Substitutions in a minibinder against an AbiEii toxin

The site on this target, the nucleotidyl transferase AbiEii toxin of a type IV toxin-antitoxin system from Rhodanobacteraceae, mixes charged, polar and greasy surface. A helix bearing arginines and a glutamine lies beside loops with leucines and an aspartate, and a strand with histidine and phenylalanine. A binder has to cover the nonpolar parts without burying polar groups unpartnered.

Target sequence: MNLFPTTGTAPLLGQTLAACVPELRRRCSDPWAVIGSAAAWLAGADVEVADVDVLTSARDARSLVRHWQGRLLDTAGLKDADRFRSHFARFDFPLPVEVMGDLEVARPEGWRRVHVGATTLVQIDRLSVPIPTLDEQLRLLECFGRPKDRLRAGLLTHLRDAPA

Starting design, a helical minibinder of 75 residues: MSAREYFDELAREFREIIEHLDEEEFERLVAELIERAEELAEEEGSLELYWEFLRQIVYLRRLYAEIRARRRRRR

Predicted complex (target, then binder):
């Protein structure tokens, strides 16, 4: 008999992925991936997950606004608008789902589009969830450069460097 | 009439009746506003205009949620 739950960060994360991933697969015409803390958690990092971040195209973001209109909470974007800009929408799922269409980050040379190069599929029950590889997650975190991104990068670096 | 002026008028008309809508009516009108925002933005060739209209729609959703909360407190 299991005296302690063995599920990870949250039943809410599992519920959220079960609700949104099939729709993302059906509705997104362009490449997409779960990024941020949820992607780190899915890769095996011991992080807290407060929302599910989805990177996709602006046209996919518009399609999701139409399809998920009853869940629409906010379109103001990330708090760090001088560092990030995107076609942003936040949706009401068990954990908030934040869709970032055509995400850009401020660089010294100007705004740069954020891309995920290599992805992998993580299997959760009957779901296949696309996330960046560990190397790609580290690259994204370095590009983003916030204090929380550096903390997360530390956890992922440890995970990547651990003996097999 | 400009696309911005036209959409602002639609949103104003929606706001004037919002207290009287049930949830199904509210969602139907929101879907119509989203569709109109898409049409106007496409006609103007402006993705920025679409997101500007969408912020007005988010405002209307928050207003409706507040109205629903007031109704529950009065009971």
């Amino acid at each position: 008999m299991n005296l302690f739950p063995t599920t990870g960060t949250a039943p809410l994360l599992g519920q959220t992925l079960a609700a949104c991933v099939p729709e993302l697969r059906r509705r997104c015409s362009d490449p997409w991936a779960v990024i941020g803390s949820a992607a780190a958690w899915l890769a095996g990092a011991d992080v807290e997950v407060a929302d599910v971040d989805v990177l996709t195209s602006a046209r996919d973001a518009r399609s999701l606004v139409r399809h998920w209109q009853g869940r629409l909470l906010d379109t103001a974007g990330l708090k760090d608008a001088d560092r990030f800009r995107s076609h942003f929408a936040r949706f009401d799922f068990p954990l908030p789902v934040e869709v970032m269409g055509d995400l850009e980050v401020a660089r010294p040379e100007g705004w740069r589009r954020v891309h995920v190069g290599a992805t992998t599929l993580v299997q959760i029950d009957r779901l296949s969830v696309p996330i960046p590889t560990l190397d790609e997650q580290l690259r994204l975190l370095e590009c983003f450069g916030r204090p929380k991104d550096r903390l997360r990068a530390g956890l992922l670096t440890h995970l990547r460097d651990a003996p097999a | 009439m400009s696309a911005r002026e036209y959409f602002d008028e639609l949103a104003r008309e929606f706001r004037e009746i919002i207290e009287h809508l049930d949830e199904e009516e509210f969602e139907r009108l929101v879907a119509e506003l989203i569709e109109r925002a898409e049409e106007l933005a496409e006609e103007e060739g402006s993705l920025e205009l679409y997101w500007e209209f969408l912020r007005q729609i988010v405002y209307l959703r928050r207003l409706y949620a507040e109205i629903r909360a007031r109704r529950r407190r009065r009971r």

Nothing here is measured at the bench; structures and outcomes alike are computed. Each step modifies the template, meaning the best design so far.

Step 1 is E27F, in binder helix 2, where the glutamate hydrogen bonds to target Q69. Under E27F, predicted affinity drops sharply. The variant cannot be placed reliably on the target, perhaps because a phenyl ring cannot replace the side chain's hydrogen bonding. E27 stays.

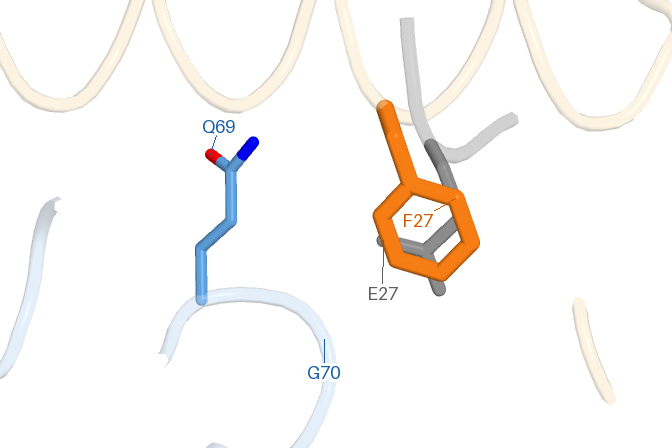
E27F beside target Q69 and G70, with the old side chain gray, the new one orange and target residues blue. Here and below, any dashes link polar atoms that lie close in one sampled model; the description keeps to bonds found in a majority of the models.

Step 2 is R61S, in helix 3, where the arginine rests against target G70. The variant is predicted to bind less strongly than the template and is dropped. Serine finds no lasting contact and is probably too short to reach. Binder E27 also loses a hydrogen bond to target Q69.

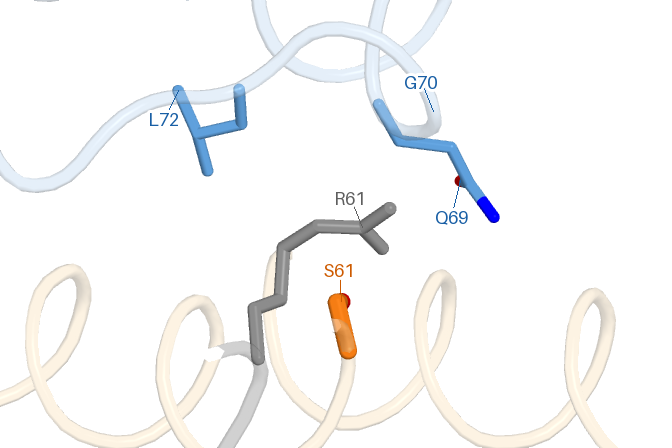
R61S with target Q69, G70 and L72.

Step 3, A31G, removes a helix 2 methyl group that grazes target Q69. With this substitution, the binder is expected to bind better. Glycine is just as marginal against Q69, but binder E38 now meets target R62, and binder L47 meets target R85 and S86, while binder Y50 and L54 lose some packing. Removing the methyl may let the helices settle differently. A31G enters the template.

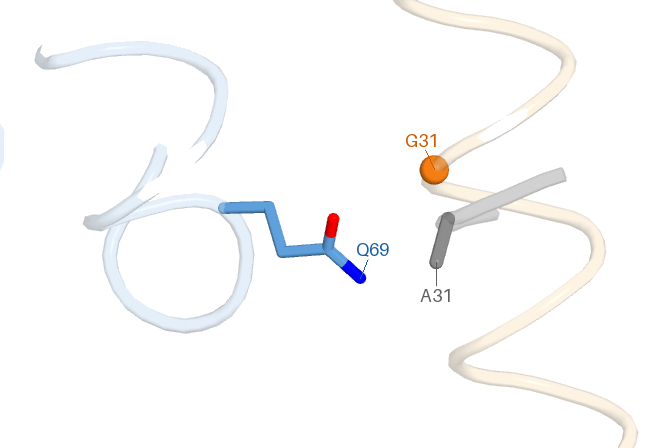
A31G next to target Q69.

Step 4 is Y50R, in helix 3, where the tyrosine lies lightly against target R62, V65 and H87. The variant probably binds far less strongly, by the prediction, and is discarded. No dependable pose emerges. A positive charge beside target R62 is a plausible cause, as is the loss of the ring.

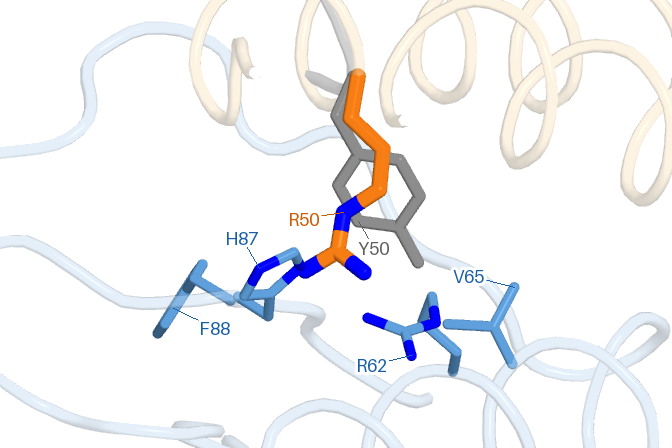
Y50R laid onto the earlier design's pose, with target R62, V65, H87 and F88.

Step 5 is W51F, replacing a helix 3 tryptophan that leans on target L78. Under W51F, computed affinity goes up. The phenylalanine sits against target F88, suggesting that the smaller ring fits this hydrophobic patch more comfortably. W51F joins A31G in the template.

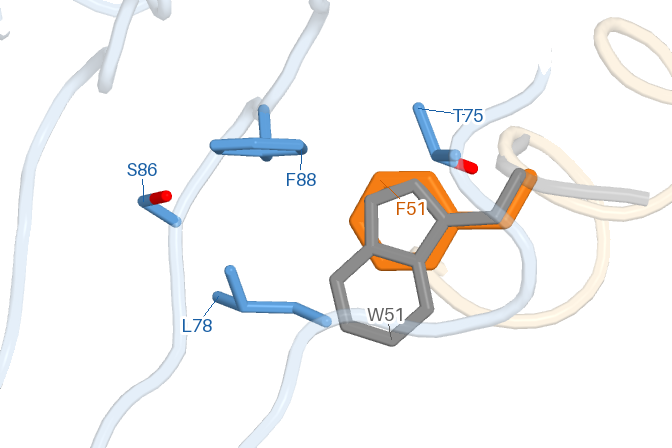
W51F among target T75, L78, S86 and F88.

Step 6, Y50F, takes the hydroxyl off the tyrosine that contacts target H87. The variant is modelled as binding far less strongly than the template, so Y50 remains. The ring moves to target R62 and V65, and binder F51 leaves target F88. The hydroxyl may help position the ring, although no specific hydrogen bond is evident.

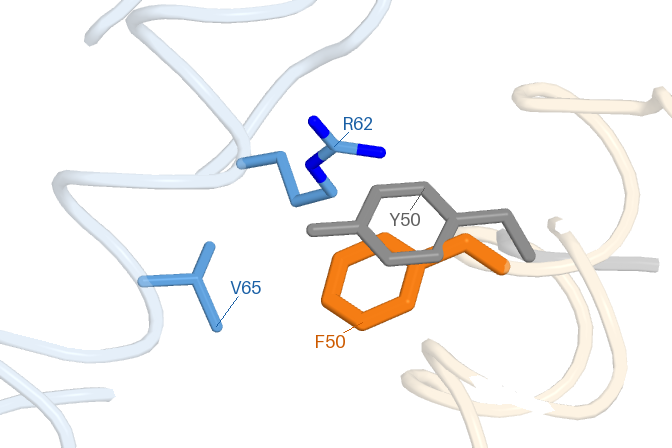
Y50F with target R62 and V65, the old binder laid onto the new pose.

Step 7 is L47E, at a helix 3 leucine touching target S86 and H87. If L47E is made, the binder is expected to bind about equally well. Glutamate hydrogen bonds to H87, but binder F51 loses target F88, and the two effects may cancel. The template keeps L47.

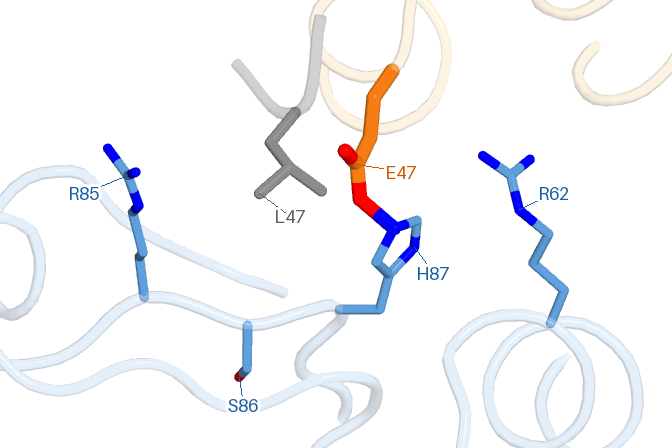
L47E with target R62, R85, S86 and H87.

Step 8 is G31E, at the glycine that skims target Q69. The prediction is that this variant probably binds less strongly. Glutamate gains no real contact, binder E27 loses its hydrogen bonds to Q69, and binder R61 leaves target G70. A side chain here seems to hinder close approach, consistent with glycine also outdoing alanine. G31 stays.

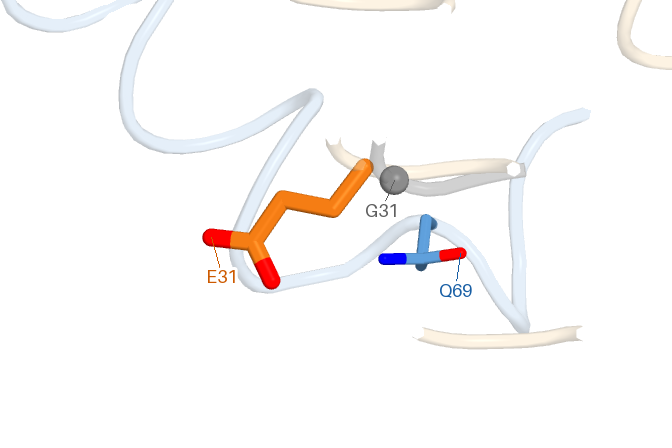
G31E next to target Q69.

Step 9 shortens two helix 2 acids with E35D and E38D. Binder E35 only brushes target R66, whereas E38 forms a salt bridge with it and also touches target R62. Under the pair, predicted affinity goes up. The salt bridge passes to D35, D38 stays against target R62, and R66 gains packing from binder I34 and a backbone hydrogen bond with binder G31. Shorter acids may let R66 nestle against the helix, though neither substitution can be credited alone. Both enter the template.

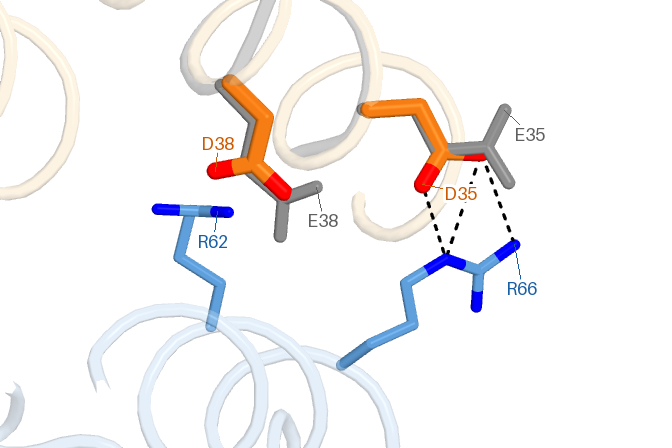
E35D and E38D with target R62 and R66.

Step 10 applies Y50F to this template, in which the tyrosine contacts target R62 and H87. The variant is computed to bind far less strongly and is set aside. The ring again trades H87 for target V65, and binder G31, I34 and D35 lose contacts with target R66. The hydroxyl appears to matter in both backgrounds.

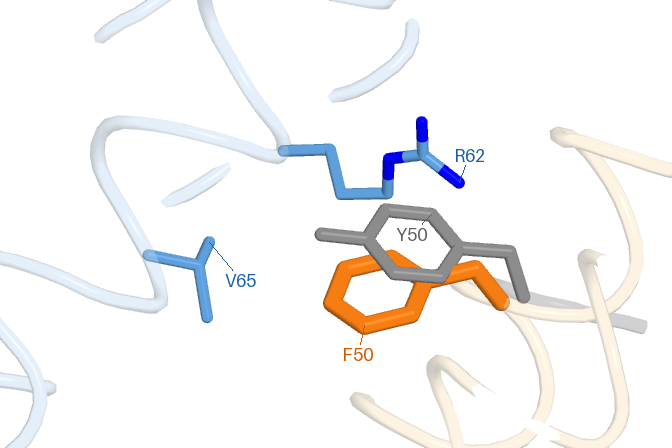
Y50F near target R62 and V65, with the old binder superposed on the new pose.

Step 11 revisits L47E, with the leucine still against target S86 and H87. If it is made now, the binder is predicted to bind worse. The hydrogen bond to H87 returns, but binder F51 slips off target L78 and F88, and binder G31 loses its bond to target R66. This template may have more to lose from the rearrangement. L47 stays.

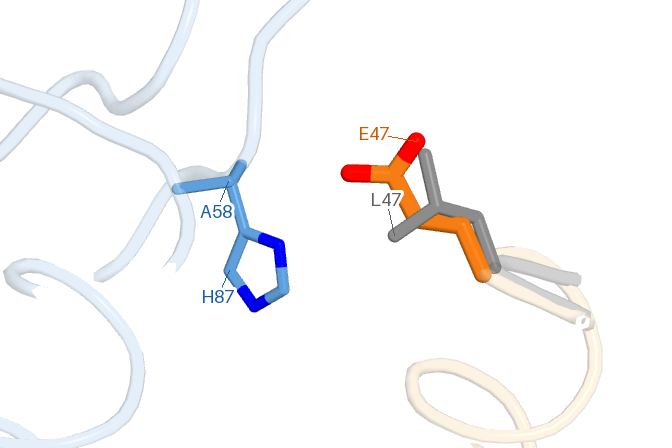
L47E with target A58 and H87, the old binder laid onto the new pose.

Step 12 combines Y50F and R61K. The tyrosine touches target R62 and H87, while the arginine hydrogen bonds to the backbone of target Q69 and covers G70. The variant probably binds far less strongly, as modelled, and is dropped. The binder shifts, with F50 on target R62 and V65, K61 on target L72, and E27 no longer bonded to Q69. This step cannot apportion the loss.

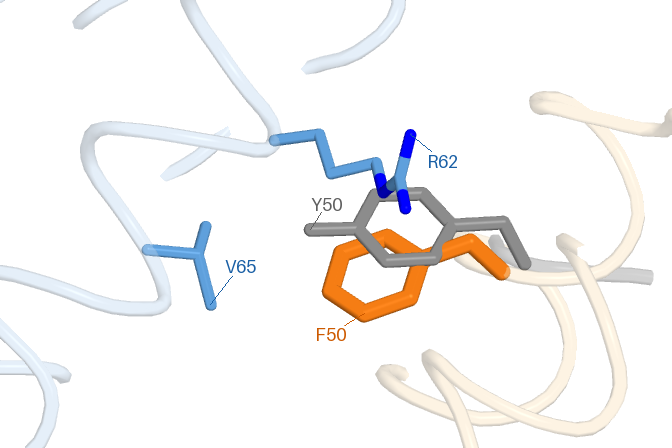
Y50F in the double variant, with target R62 and V65 and the old binder laid onto the new pose.

Step 13 makes R61K alone, at the arginine contacting target Q69 and G70. Under R61K, predicted affinity falls steeply. Lysine keeps the backbone hydrogen bond but moves from G70 to target L72, and binder D35 and D38 lose packing on the target arginines. Positive charge seems insufficient, and the flat guanidinium group may suit the exposed backbone at G70. R61 stays.

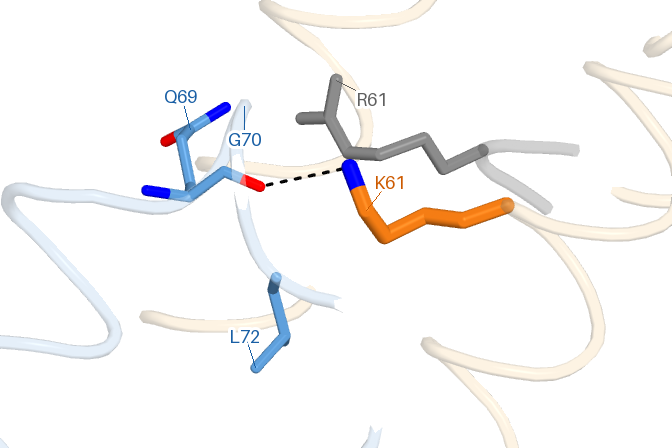
R61K with target Q69, G70 and L72.

Step 14 pairs L47E with R61K, changing the leucine on target S86 and H87 and the arginine on target Q69 and G70. The variant is predicted to bind less strongly than the template and is not kept. E47 hydrogen bonds to H87 but lies near the like charge of target D102, while K61 again turns to target L72. The contacts do not explain why the loss is milder than with R61K alone.

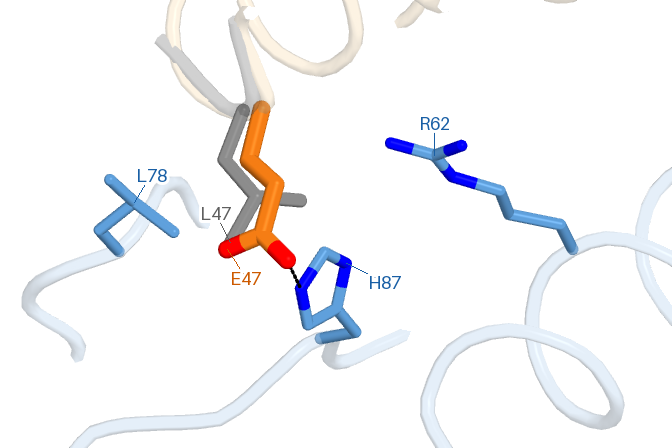
L47E in the double variant, with target R62, L78 and H87 and the old binder laid onto the new pose.

Step 15 combines I34L and L47E. The helix 2 isoleucine spans target V65, R66 and Q69, and the leucine touches target S86 and H87. If both are made, the binder is expected to bind far worse. L34 loses V65, E47 bonds to H87, and binder G31 loses its bond to R66. The drop exceeds that of L47E alone, suggesting that isoleucine's branching matters, at least in this pairing. Neither is kept.

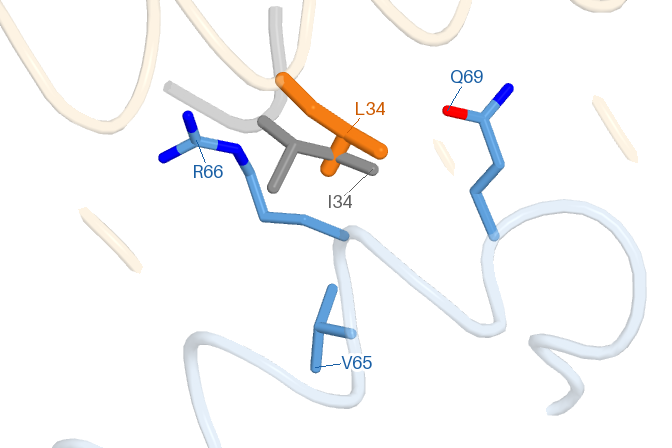
I34L with target V65, R66 and Q69.

Step 16 is R61Y, at the arginine that covers target G70 and bonds to the Q69 backbone. The variant probably binds far less strongly, according to the computation. Tyrosine still touches G70 and hydrogen bonds to Q69, but no longer to its backbone. Taken with lysine and serine, this suggests that the backbone bond and the G70 contact are needed together. The template is unchanged.

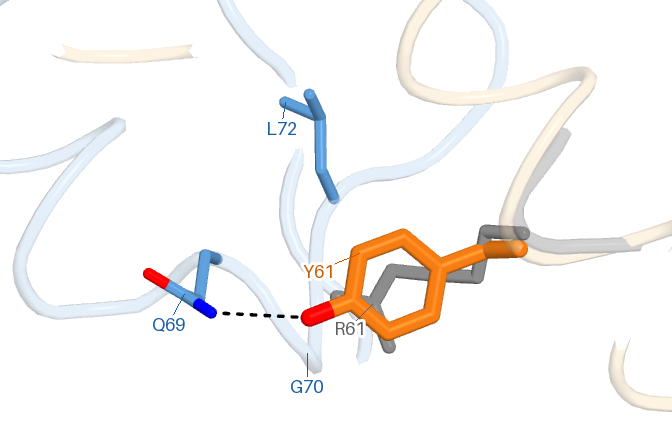
R61Y with target Q69, G70 and L72.

Step 17 joins E48D to R61K. The helix 3 glutamate has no persistent target partner, and the arginine contacts target Q69 and G70. Under the pair, modelled affinity goes far down. D48 hydrogen bonds to target H87, but K61 moves to target L72, and binder E27 and G31 lose their hydrogen bonds to the target helix. R61K alone could account for a loss this large. Both are dropped.

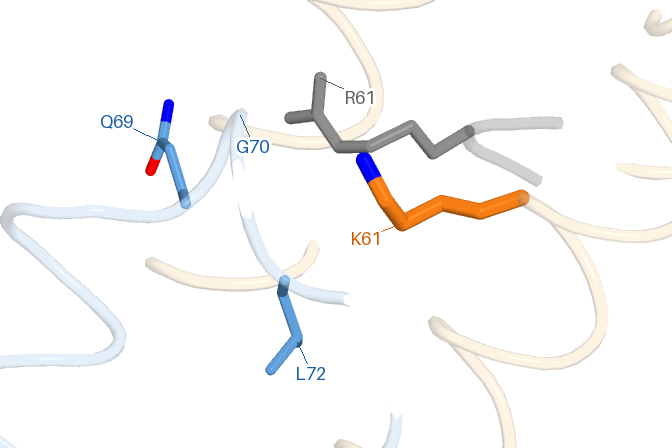
R61K in the double variant, with target Q69, G70 and L72.

Step 18 is L54A, at a helix 3 leucine in glancing contact with target V65, L72 and F88. The variant is predicted to bind far less strongly than the template, and no reliable complex is obtained. Such light contacts hardly explain this; the leucine may fill space between the patches or support the binder's own helices. L54 stays.

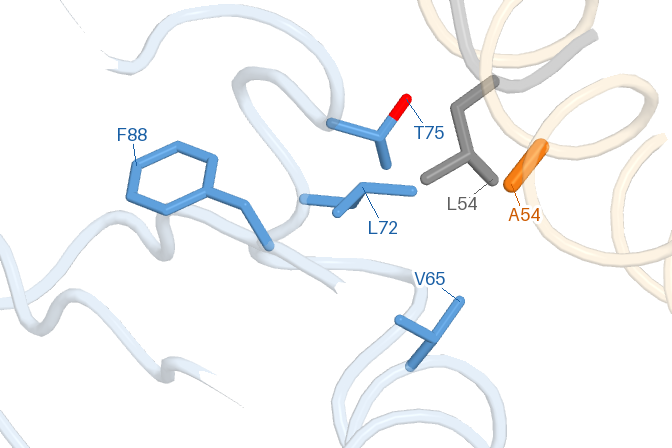
L54A among target V65, L72, T75 and F88.

The best design is the template from step 9, carrying A31G, E35D, E38D and W51F. It is predicted to bind far better than the start, with a confidently modelled interface.

Final sequence: MSAREYFDELAREFREIIEHLDEEEFERLVGELIDRADELAEEEGSLELYFEFLRQIVYLRRLYAEIRARRRRRR

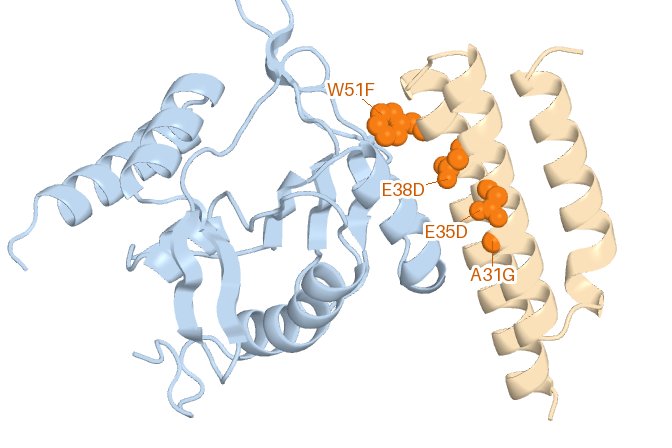
The whole final complex, with the target pale blue, the binder pale orange and side chains that differ from the start as orange spheres.

Against the target helix, the predictions favor a close-fitting binder helix 2. That means glutamate at 27 to hydrogen bond with target Q69, glycine at 31, isoleucine at 34 over target V65, and the aspartate pair at 35 and 38 facing target R66 and R62.

On helix 3 they favor leucine at 47 and tyrosine at 50 by target H87, phenylalanine at 51 on target L78 and F88, leucine at 54, and arginine at 61 against the backbone of target Q69 and G70. Binder V58 on target L72 to D74, and the salt bridge from binder R62 to target D74, also belong to the interface but are untested.

The predictions disfavor added bulk at binder position 31, phenylalanine at 27, phenylalanine or arginine at 50, alanine at 54, and serine, lysine or tyrosine at 61. Glutamate at 47 adds a hydrogen bond without any predicted gain, so a new contact has to be weighed against the packing it disturbs.